Design review of a nanobody against a thioredoxin domain-containing protein

The target is a thioredoxin domain-containing protein from Euteleostomi: MVGVKVIGNDSEFQPELTSAGSRLAVVKFTMAGCRPCVRISPAFNMLSNKYPHVVFLEVDVHVCQATAAANNISATPTFLFFRNKVRIDQYQGADASGLEEKIKQHFKKNYYCFHCLTLILLTKLT

The starting nanobody, numbered sequentially along its chain: QVQLVESGGGLVQAGGSLRLSCAASESLSDDSAMGWFRQAPGPEREFVATIFWFNGATYYRNSVKGRFTISRDNAKNTVYLQMNNMKPEDTAVYYCAADRSSSGYKASNYDYWGQGTQVTVSS

Modelled complex:
């Protein structure tokens, strides 16, 4: 099973987003010497197996400098969320449970597309 | 409070070499990175090189790869920037910086800065 796809250069990023299409794509922006990045790496790999319909990509900000600049990356680790090549969210941090909550949020949004009325009723509880 | 003191700047002929040093006033943790930035006349400090305490990983600005080498001496809490085959475009004030979280890669993420040392490369 291919879990996390490592982007090897700036020319590879946009094609991978195109290939992901309507699937959620989670992109980890990282550096090899970044200790928080190393710490969350096992959880990121585990999540890639737990959510096989979600595309997991990894981008080193120094290897893919133009990609990092175009996405306004200012620190690592930063996780960007894409659907249909559009950036829909971000998560900046090294907490695995926080990252998974973001994944669940966007995974569940596809489920609720068929039940938009039900989602509206849920938001009225506040 | 970490203080950073740069030394080794000066005037050098194009093609020449210069070595910068940056001493930190206290020990840095494994969560730290130290690096060099430079500022030519203009608004922004640009990244030059960084070294991570955790695993010794290094990164370089593309225009200096193969010419500049960052290194460290753990016993002295010091980083060095060996600059070889220098070019006039390397002329700048060079700043040493430290990032105690090792998570930043832009100047705005670095917590501590030295006062800067002038490097001038004449043609």
């Amino acid at each position: 099973m291919v879990g996390v796809k490592v982007i090897g250069n700036d020319s590879e990023f946009q094609p991978e987003l195109t290939s992901a299409g309507s699937r959620l794509a989670v992109v980890k922006f990282t550096m090899a010497g970044c200790r928080p990045c190393v710490r969350i790496s096992p959880a990121f790999n585990m999540l890639s197996n737990k959510y096989p319909h979600v595309v997991f990509l990894e981008v080193d900000v120094h290897v893919c400098q133009a990609t990092a600049a175009a996405n306004n990356i200012s620190a690592t680790p930063t996780f960007l969320f894409f659907r249909n090549k559009v950036r829909i969210d971000q998560y900046q941090g090294a907490d695995a449970s926080g990252l998974e909550e973001k994944i669940k949020q966007h995974f569940k949004k596809n489920y609720y597309c068929f039940h938009c009325l039900t989602l509206i009723l849920l938001t009225k509880l506040t | 409070q970490v203080q950073l003191v740069e030394s080794g700047g000066g005037l050098v002929q194009a093609g020449g070499s210069l070595r910068l040093s940056c001493a930190a006033s206290e020990s840095l943790s494994d969560d730290s990175a130290m690096g060099w930035f430079r500022q030519a006349p203009g608004p922004e400090r640009e990244f030059v090189a960084t070294i991570f305490w955790f695993n010794g990983a290094t990164y370089y600005r593309n225009s200096v790869k193969g010419r500049f080498t960052i290194s460290r001496d753990n016993a002295k809490n010091t980083v060095y920037l060996q600059m070889n085959n220098m070019k006039p475009e390397d002329t700048a004030v060079y700043y040493c910086a430290a990032d105690r979280s090792s998570s930043g890669y832009k100047a705005s993420n670095y917590d501590y800065w030295g006062q800067g040392t002038q490097v001038t490369v004449s043609s």

No experiment stands behind the structures or binding outcomes described here; all are computed predictions.

Step 1 makes Tyr105Leu in CDR3, and the predicted effect is unfavorable for binding. In the starting design, which is the first baseline, Tyr105 rests against the target's Met31, Val61, Ile73 and Ser74 and hydrogen bonds to the backbone of Ile73. With leucine, the nanobody cannot be placed reliably on the target. Leucine is hydrophobic but has neither the broad ring nor the hydroxyl, and this patch probably needs one or both. Tyr105 stays.

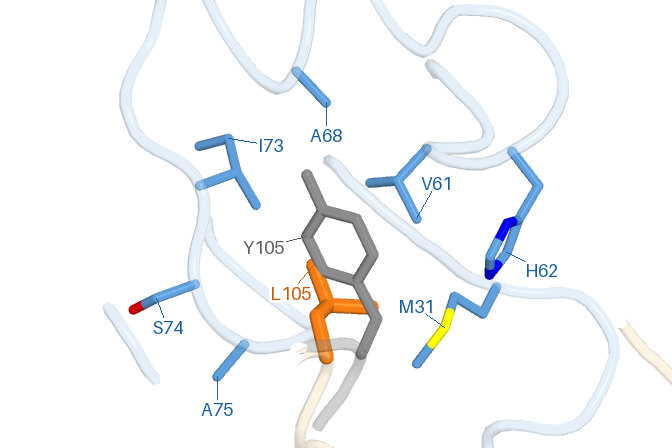
Tyr105Leu, with the old side chain in gray, the new one in orange, and target residues including Met31, Val61, Ile73 and Ser74 in blue. The close-ups each come from a single predicted structure, whose polar contacts are dashed; some don't hold up in repeat predictions, and the text doesn't count them.

Step 2 is Ser103Thr in CDR3, and the model suggests that it leaves affinity where it was. Both residues hydrogen bond to target Thr76 through their main chain, which the substitution preserves. Threonine, with its extra methyl group, also reaches target Pro36. Elsewhere, binder Asp30 loses its salt bridge to target Arg35 and binder Lys106 comes away from target Ser74. The gain and losses may cancel, and the baseline is unchanged.

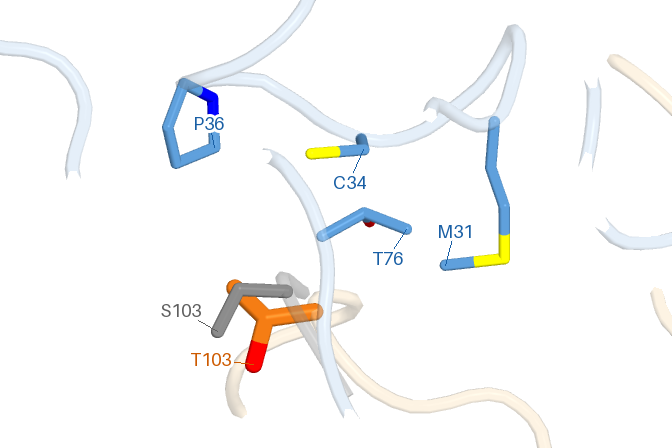
Ser103Thr beside target Met31, Cys34, Pro36 and Thr76.

In step 3, Phe54Tyr in CDR2 appears to impair predicted binding. Phe54 lies against Arg35 and Val38 on a target helix, while the tyrosine variant yields no trustworthy complex to inspect. The only chemical difference is a hydroxyl, so a plausible reading is that the ring tip has no room for it, or no partner to make up for the water it must shed. Phenylalanine is retained.

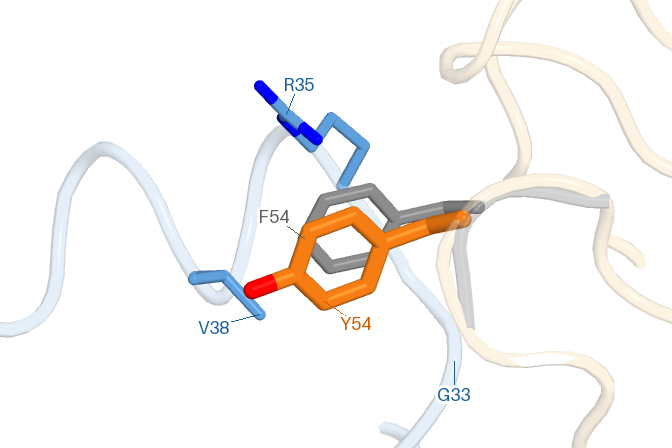
Phe54Tyr near target Gly33, Arg35 and Val38.

Step 4, Asp31Asn in CDR1, is likely a wash for predicted affinity. Asp31 forms a salt bridge with target Arg35, whereas the similarly sized but neutral asparagine only grazes it. That bridge seems dispensable, perhaps because binder Asp30 still offers a negative charge next door, and because salt bridges open to water often contribute little. The baseline keeps Asp31.

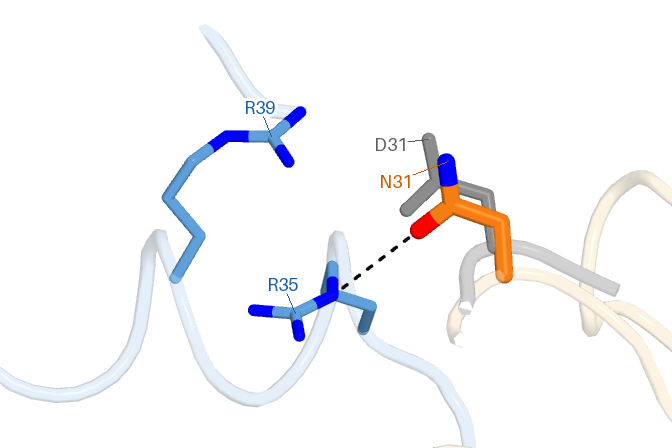
Asp31Asn with target Arg35 and Arg39.

Step 5 makes Gly104Lys in CDR3, with a computed effect that is neutral for binding. Glycine makes only glancing contact with target Met31, Ser74 and Ala75, and lysine, for all its length, merely brushes Met31. Binder Ser103 settles against target Thr76, while binder Lys106 loses contact with target Ser74. The added charge finds no evident partner, and the substitution is not adopted at this step.

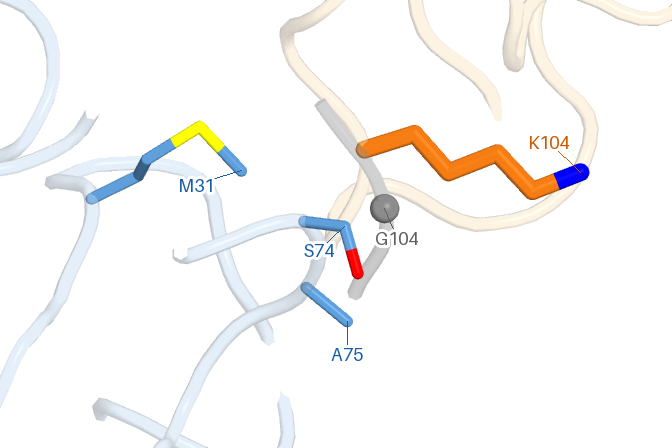
Gly104Lys beside target Met31, Ser74 and Ala75.

Step 6 is Asp30Glu in CDR1, which the model suggests leaves affinity about the same. Aspartate forms a salt bridge with target Arg35; glutamate, one methylene longer, leans on that arginine without forming the bridge. Binder Tyr105 also slips off target Ser74. As at position 31, losing a bridge seems tolerable when the neighboring acid remains. Asp30 stays.

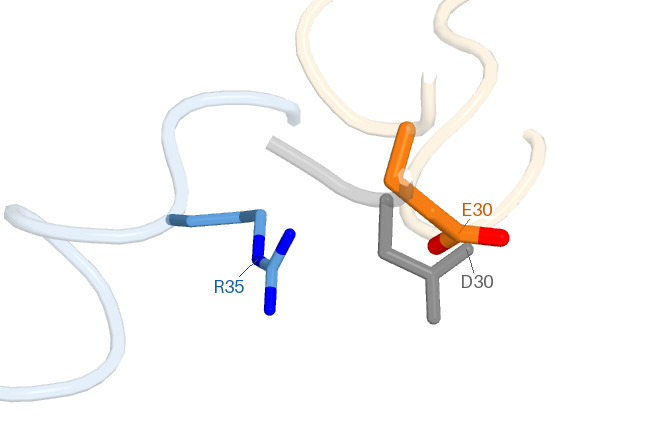
Asp30Glu next to target Arg35.

In step 7, Tyr59Arg in CDR2 appears to weaken modelled binding. Tyr59 lies across target Met31, Asp60 and His62, with hydrogen bonds to Asp60 and the backbone of Ala32. Arginine might look like a natural partner for that aspartate, but no dependable binding arrangement emerges. Its long, charged side chain may be hard to accommodate among these target loops. The substitution is dropped.

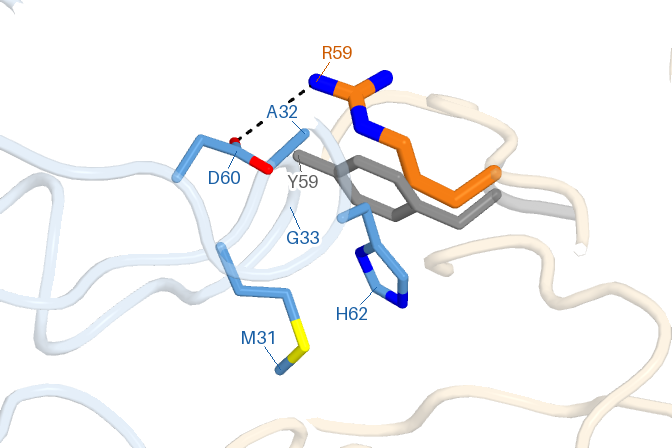
Tyr59Arg among target Met31, Ala32, Asp60 and His62.

Step 8 combines Ser102Gly and Ser103Thr in CDR3, and the predicted effect is favorable for binding. Ser102 hydrogen bonds to the backbone of target Arg35; glycine gives this up and only skims target Met31 and Cys34. Thr103 keeps the main-chain hydrogen bonds to target Thr76 and adds contact with Pro36.

Ser103Thr alone is neutral on this same baseline, so the gain requires the glycine, though whether glycine would suffice by itself is untested. Its small size and backbone freedom may let the loop seat more comfortably, outweighing the lost hydrogen bond. Both substitutions enter the baseline.

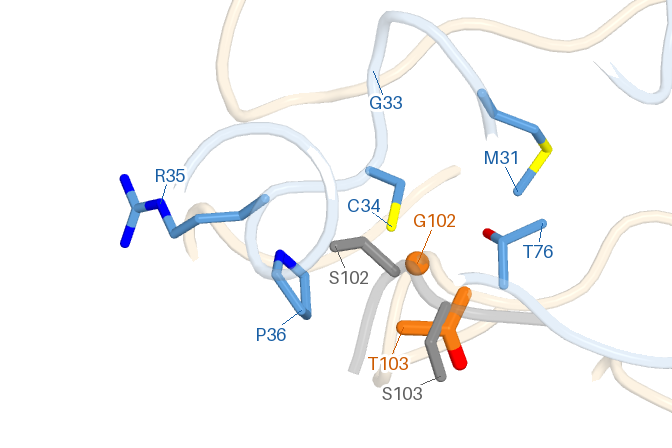
Ser102Gly and Ser103Thr with target Met31, Cys34, Arg35, Pro36 and Thr76.

Step 9 is Tyr59Ser in CDR2, and the model suggests that affinity stays near that of the new baseline. Serine gives up the tyrosine's contacts with target Met31, Ala32 and Asp60, but still touches His62 and now hydrogen bonds to it. Binder Tyr105 trades its hydrogen bond to the backbone of target Ile73 for a main-chain one with Ser74. The ring at position 59 thus seems replaceable here, which suggests that arginine's trouble lies in its own shape or charge, although the baselines differ. Tyr59 is kept.

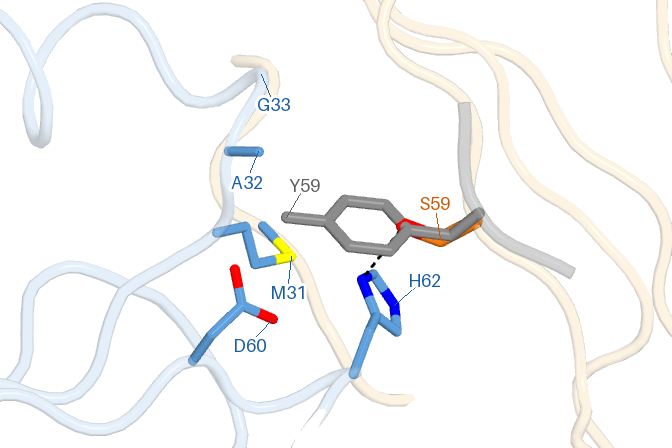
Tyr59Ser among target Met31, Ala32, Asp60 and His62.

Step 10 pairs Phe54Arg in CDR2 with Asn109Phe in CDR3, and together they appear to impair predicted binding. Arg54 still meets target Arg35, but puts positive charge beside positive charge and loses the ring's contact with Val38. Phe109 exchanges asparagine's hydrogen bond to the backbone of target Ser74 for contact with Ser74 and Ala75.

The surrounding interface shifts as well. Binder Asn55 and Ala57 let go of target Ala32, and binder Tyr59 leaves target Met31. In return, the backbones of binder Tyr60 and Asn62 hydrogen bond to target Gln65, and binder Asp31 presses against target Arg35. Charge repulsion is a reasonable suspect, but neither substitution is tested alone. Neither is carried forward.

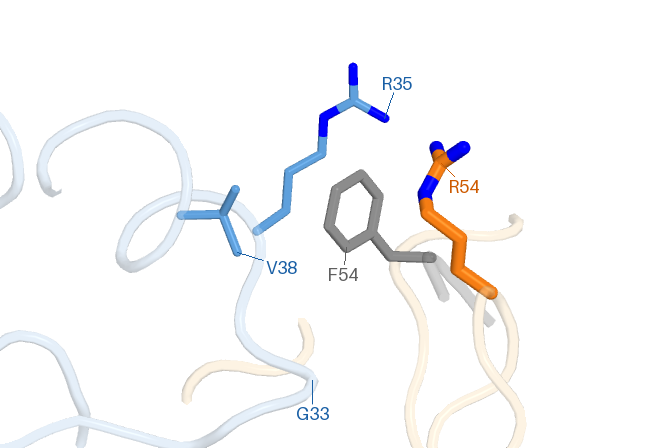
Phe54Arg near target Gly33, Arg35 and Val38.

Step 11, Ala57Val in CDR2, is likely an improvement in predicted affinity. Alanine touches target Ala32, and valine extends that contact to Gly33. These small residues leave the target loop's surface accessible, and a slightly larger nonpolar side chain probably covers it better without crowding. Val57 joins the baseline.

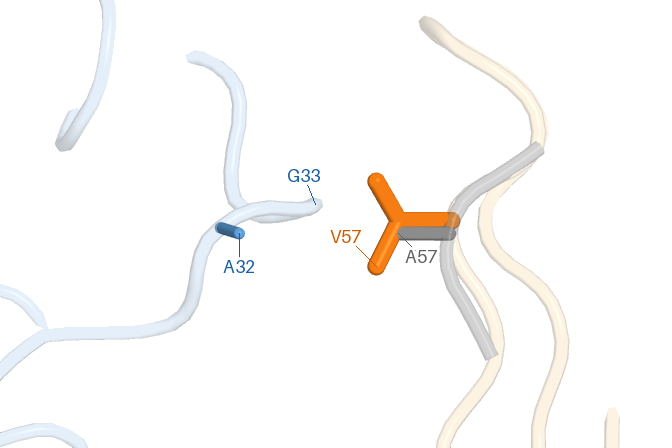
Ala57Val beside target Ala32 and Gly33.

Step 12 makes Tyr110Phe in CDR3, and the computed effect is neutral for binding. Neither ring has a persistent contact with the target, which is consistent with the hydroxyl mattering little on this baseline. The substitution is not adopted at this step.

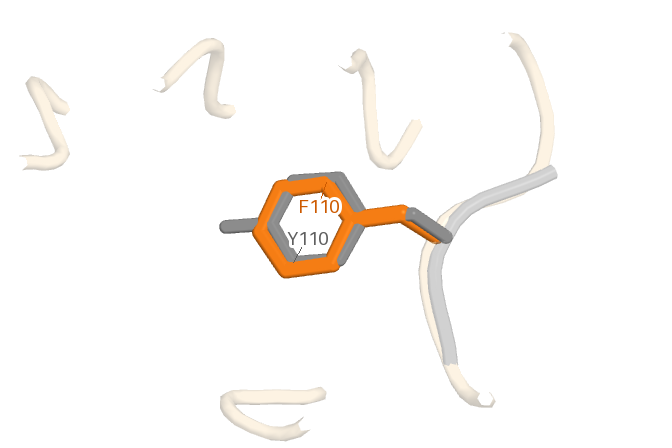
Tyr110Phe, with no target residue close enough to be drawn.

Step 13 combines Asp30Glu in CDR1 with Asp99Ser in CDR3, and the pair appears to impair predicted binding severely. In the baseline, Asp30 forms its salt bridge with target Arg35 and Asp99 has no lasting target contact. The variant has no reliable placement on the target. Because Asp30Glu alone is neutral on the starting design, suspicion falls on the loss of Asp99, which might support the shape of CDR3 from within. However, Asp99Ser is not isolated and the baseline has changed, so the combination could be responsible. Both aspartates stay.

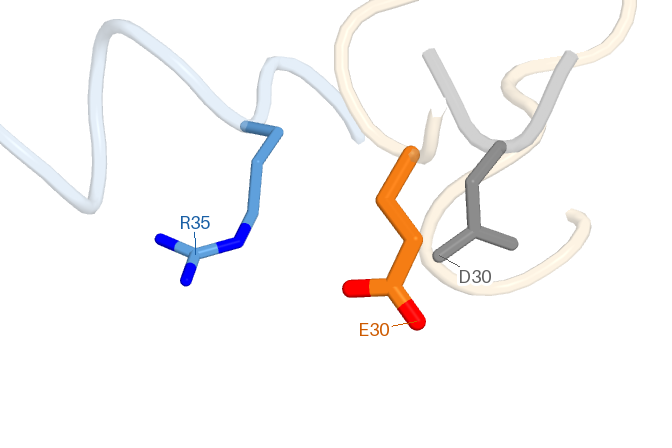
Asp30Glu with target Arg35.

Step 14 repeats Gly104Lys in CDR3, and the model suggests that it leaves affinity higher than before. Like glycine, the lysine only lightly meets target Met31, Ser74 and Ala75. The changes fall on its neighbors: binder Tyr105 gains a main-chain hydrogen bond with target Ser74, while losing its close fit against Ile73 and Ser74 and its hydrogen bond to Ile73. Binder Lys106 comes to rest on target Ser74.

This mixed exchange does not clearly explain the gain. Unlike in step 5, the baseline contains Val57, Gly102 and Thr103, so the lysine's value seems to depend on that context, possibly through the shape of the loop. Lys104 is carried forward.

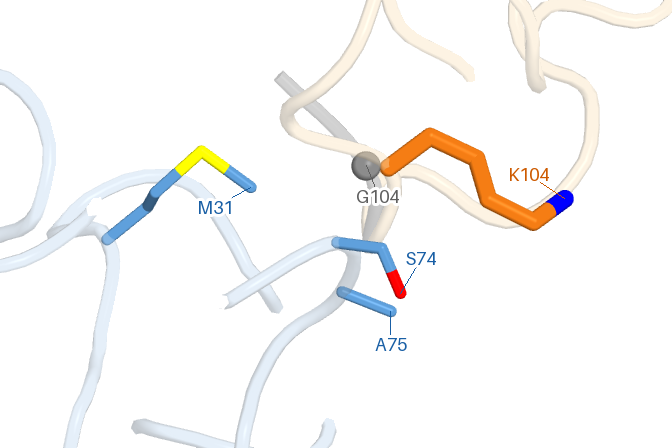
Gly104Lys near target Met31, Ser74 and Ala75.

In step 15, Tyr110Phe in CDR3 is tried again and appears to improve predicted binding. Position 110 still makes no sustained contact with the target, but the loop adjusts. Binder Thr103 settles against target Thr76, binder Lys104 meets target Ala75, and binder Tyr105 recovers its hydrogen bond to the backbone of target Ile73. Target Ser74 loses its main-chain bond with Tyr105 and its contact with Lys106. Lys104 is the only difference from the baseline of step 12, so the two substitutions probably cooperate, perhaps by changing how CDR3 sits. Phe110 is kept.

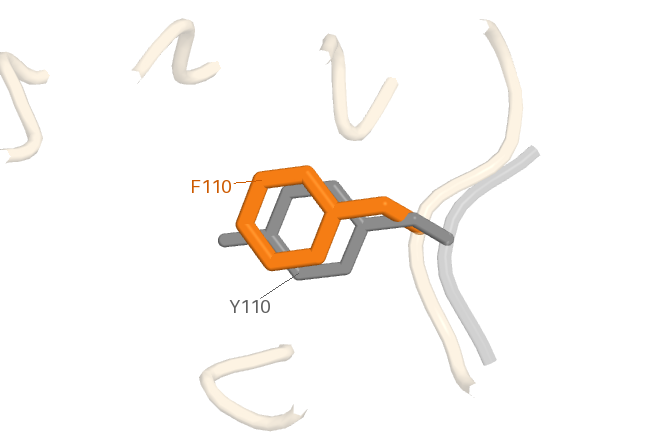
Tyr110Phe, with no target residue within drawing range.

The best design overall carries Ala57Val, Ser102Gly, Ser103Thr, Gly104Lys and Tyr110Phe. It is predicted to bind far better than the start, and its interface is modelled with confidence.

Its sequence is: QVQLVESGGGLVQAGGSLRLSCAASESLSDDSAMGWFRQAPGPEREFVATIFWFNGVTYYRNSVKGRFTISRDNAKNTVYLQMNNMKPEDTAVYYCAADRSGTKYKASNFDYWGQGTQVTVSS

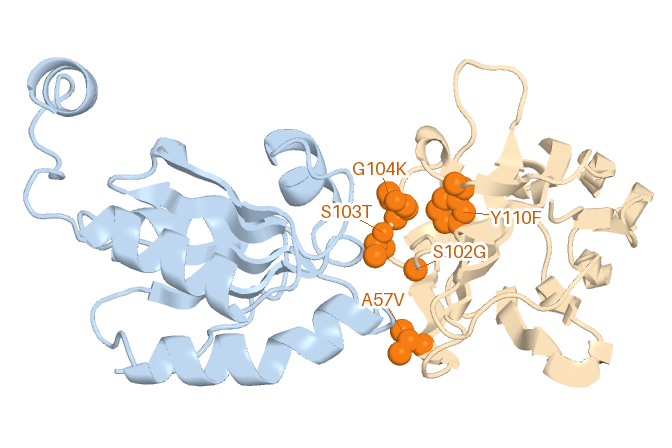
The final complex, with the target in pale blue, the binder in pale orange, and the side chains that differ from the start as orange spheres.

The predictions favor a binder that covers this target's loops and adjoining helices with aromatic and compact nonpolar side chains. Binder position 105 prefers tyrosine to leucine, and in the best design it lies against target Val61, His62, Ala68 and Ile73 and hydrogen bonds to the Ile73 backbone. Binder position 54 favors phenylalanine against target Arg35 and Val38, and position 57 favors valine over target Ala32 and Gly33. Binder Tyr59 spans target Met31, Ala32, Asp60 and His62, though serine is tolerated there. The binder's Phe47, Phe52 and Asn55 also sit in the interface, but their preferences are untested.

In CDR3, the predictions favor glycine at 102 together with threonine at 103, whose main chain bonds to target Thr76, and on that background lysine at 104 with phenylalanine at 110. Binder Asp30 and Asp31 complement target Arg35, and each tolerates a conservative change made alone. The predictions argue against leucine at 105, tyrosine at 54 and arginine at 59, against pairing Phe54Arg with Asn109Phe, and most strongly against pairing Asp30Glu with Asp99Ser. They also favor treating CDR3 as a unit, since a substitution that is neutral on one baseline can help on another, even without touching the target.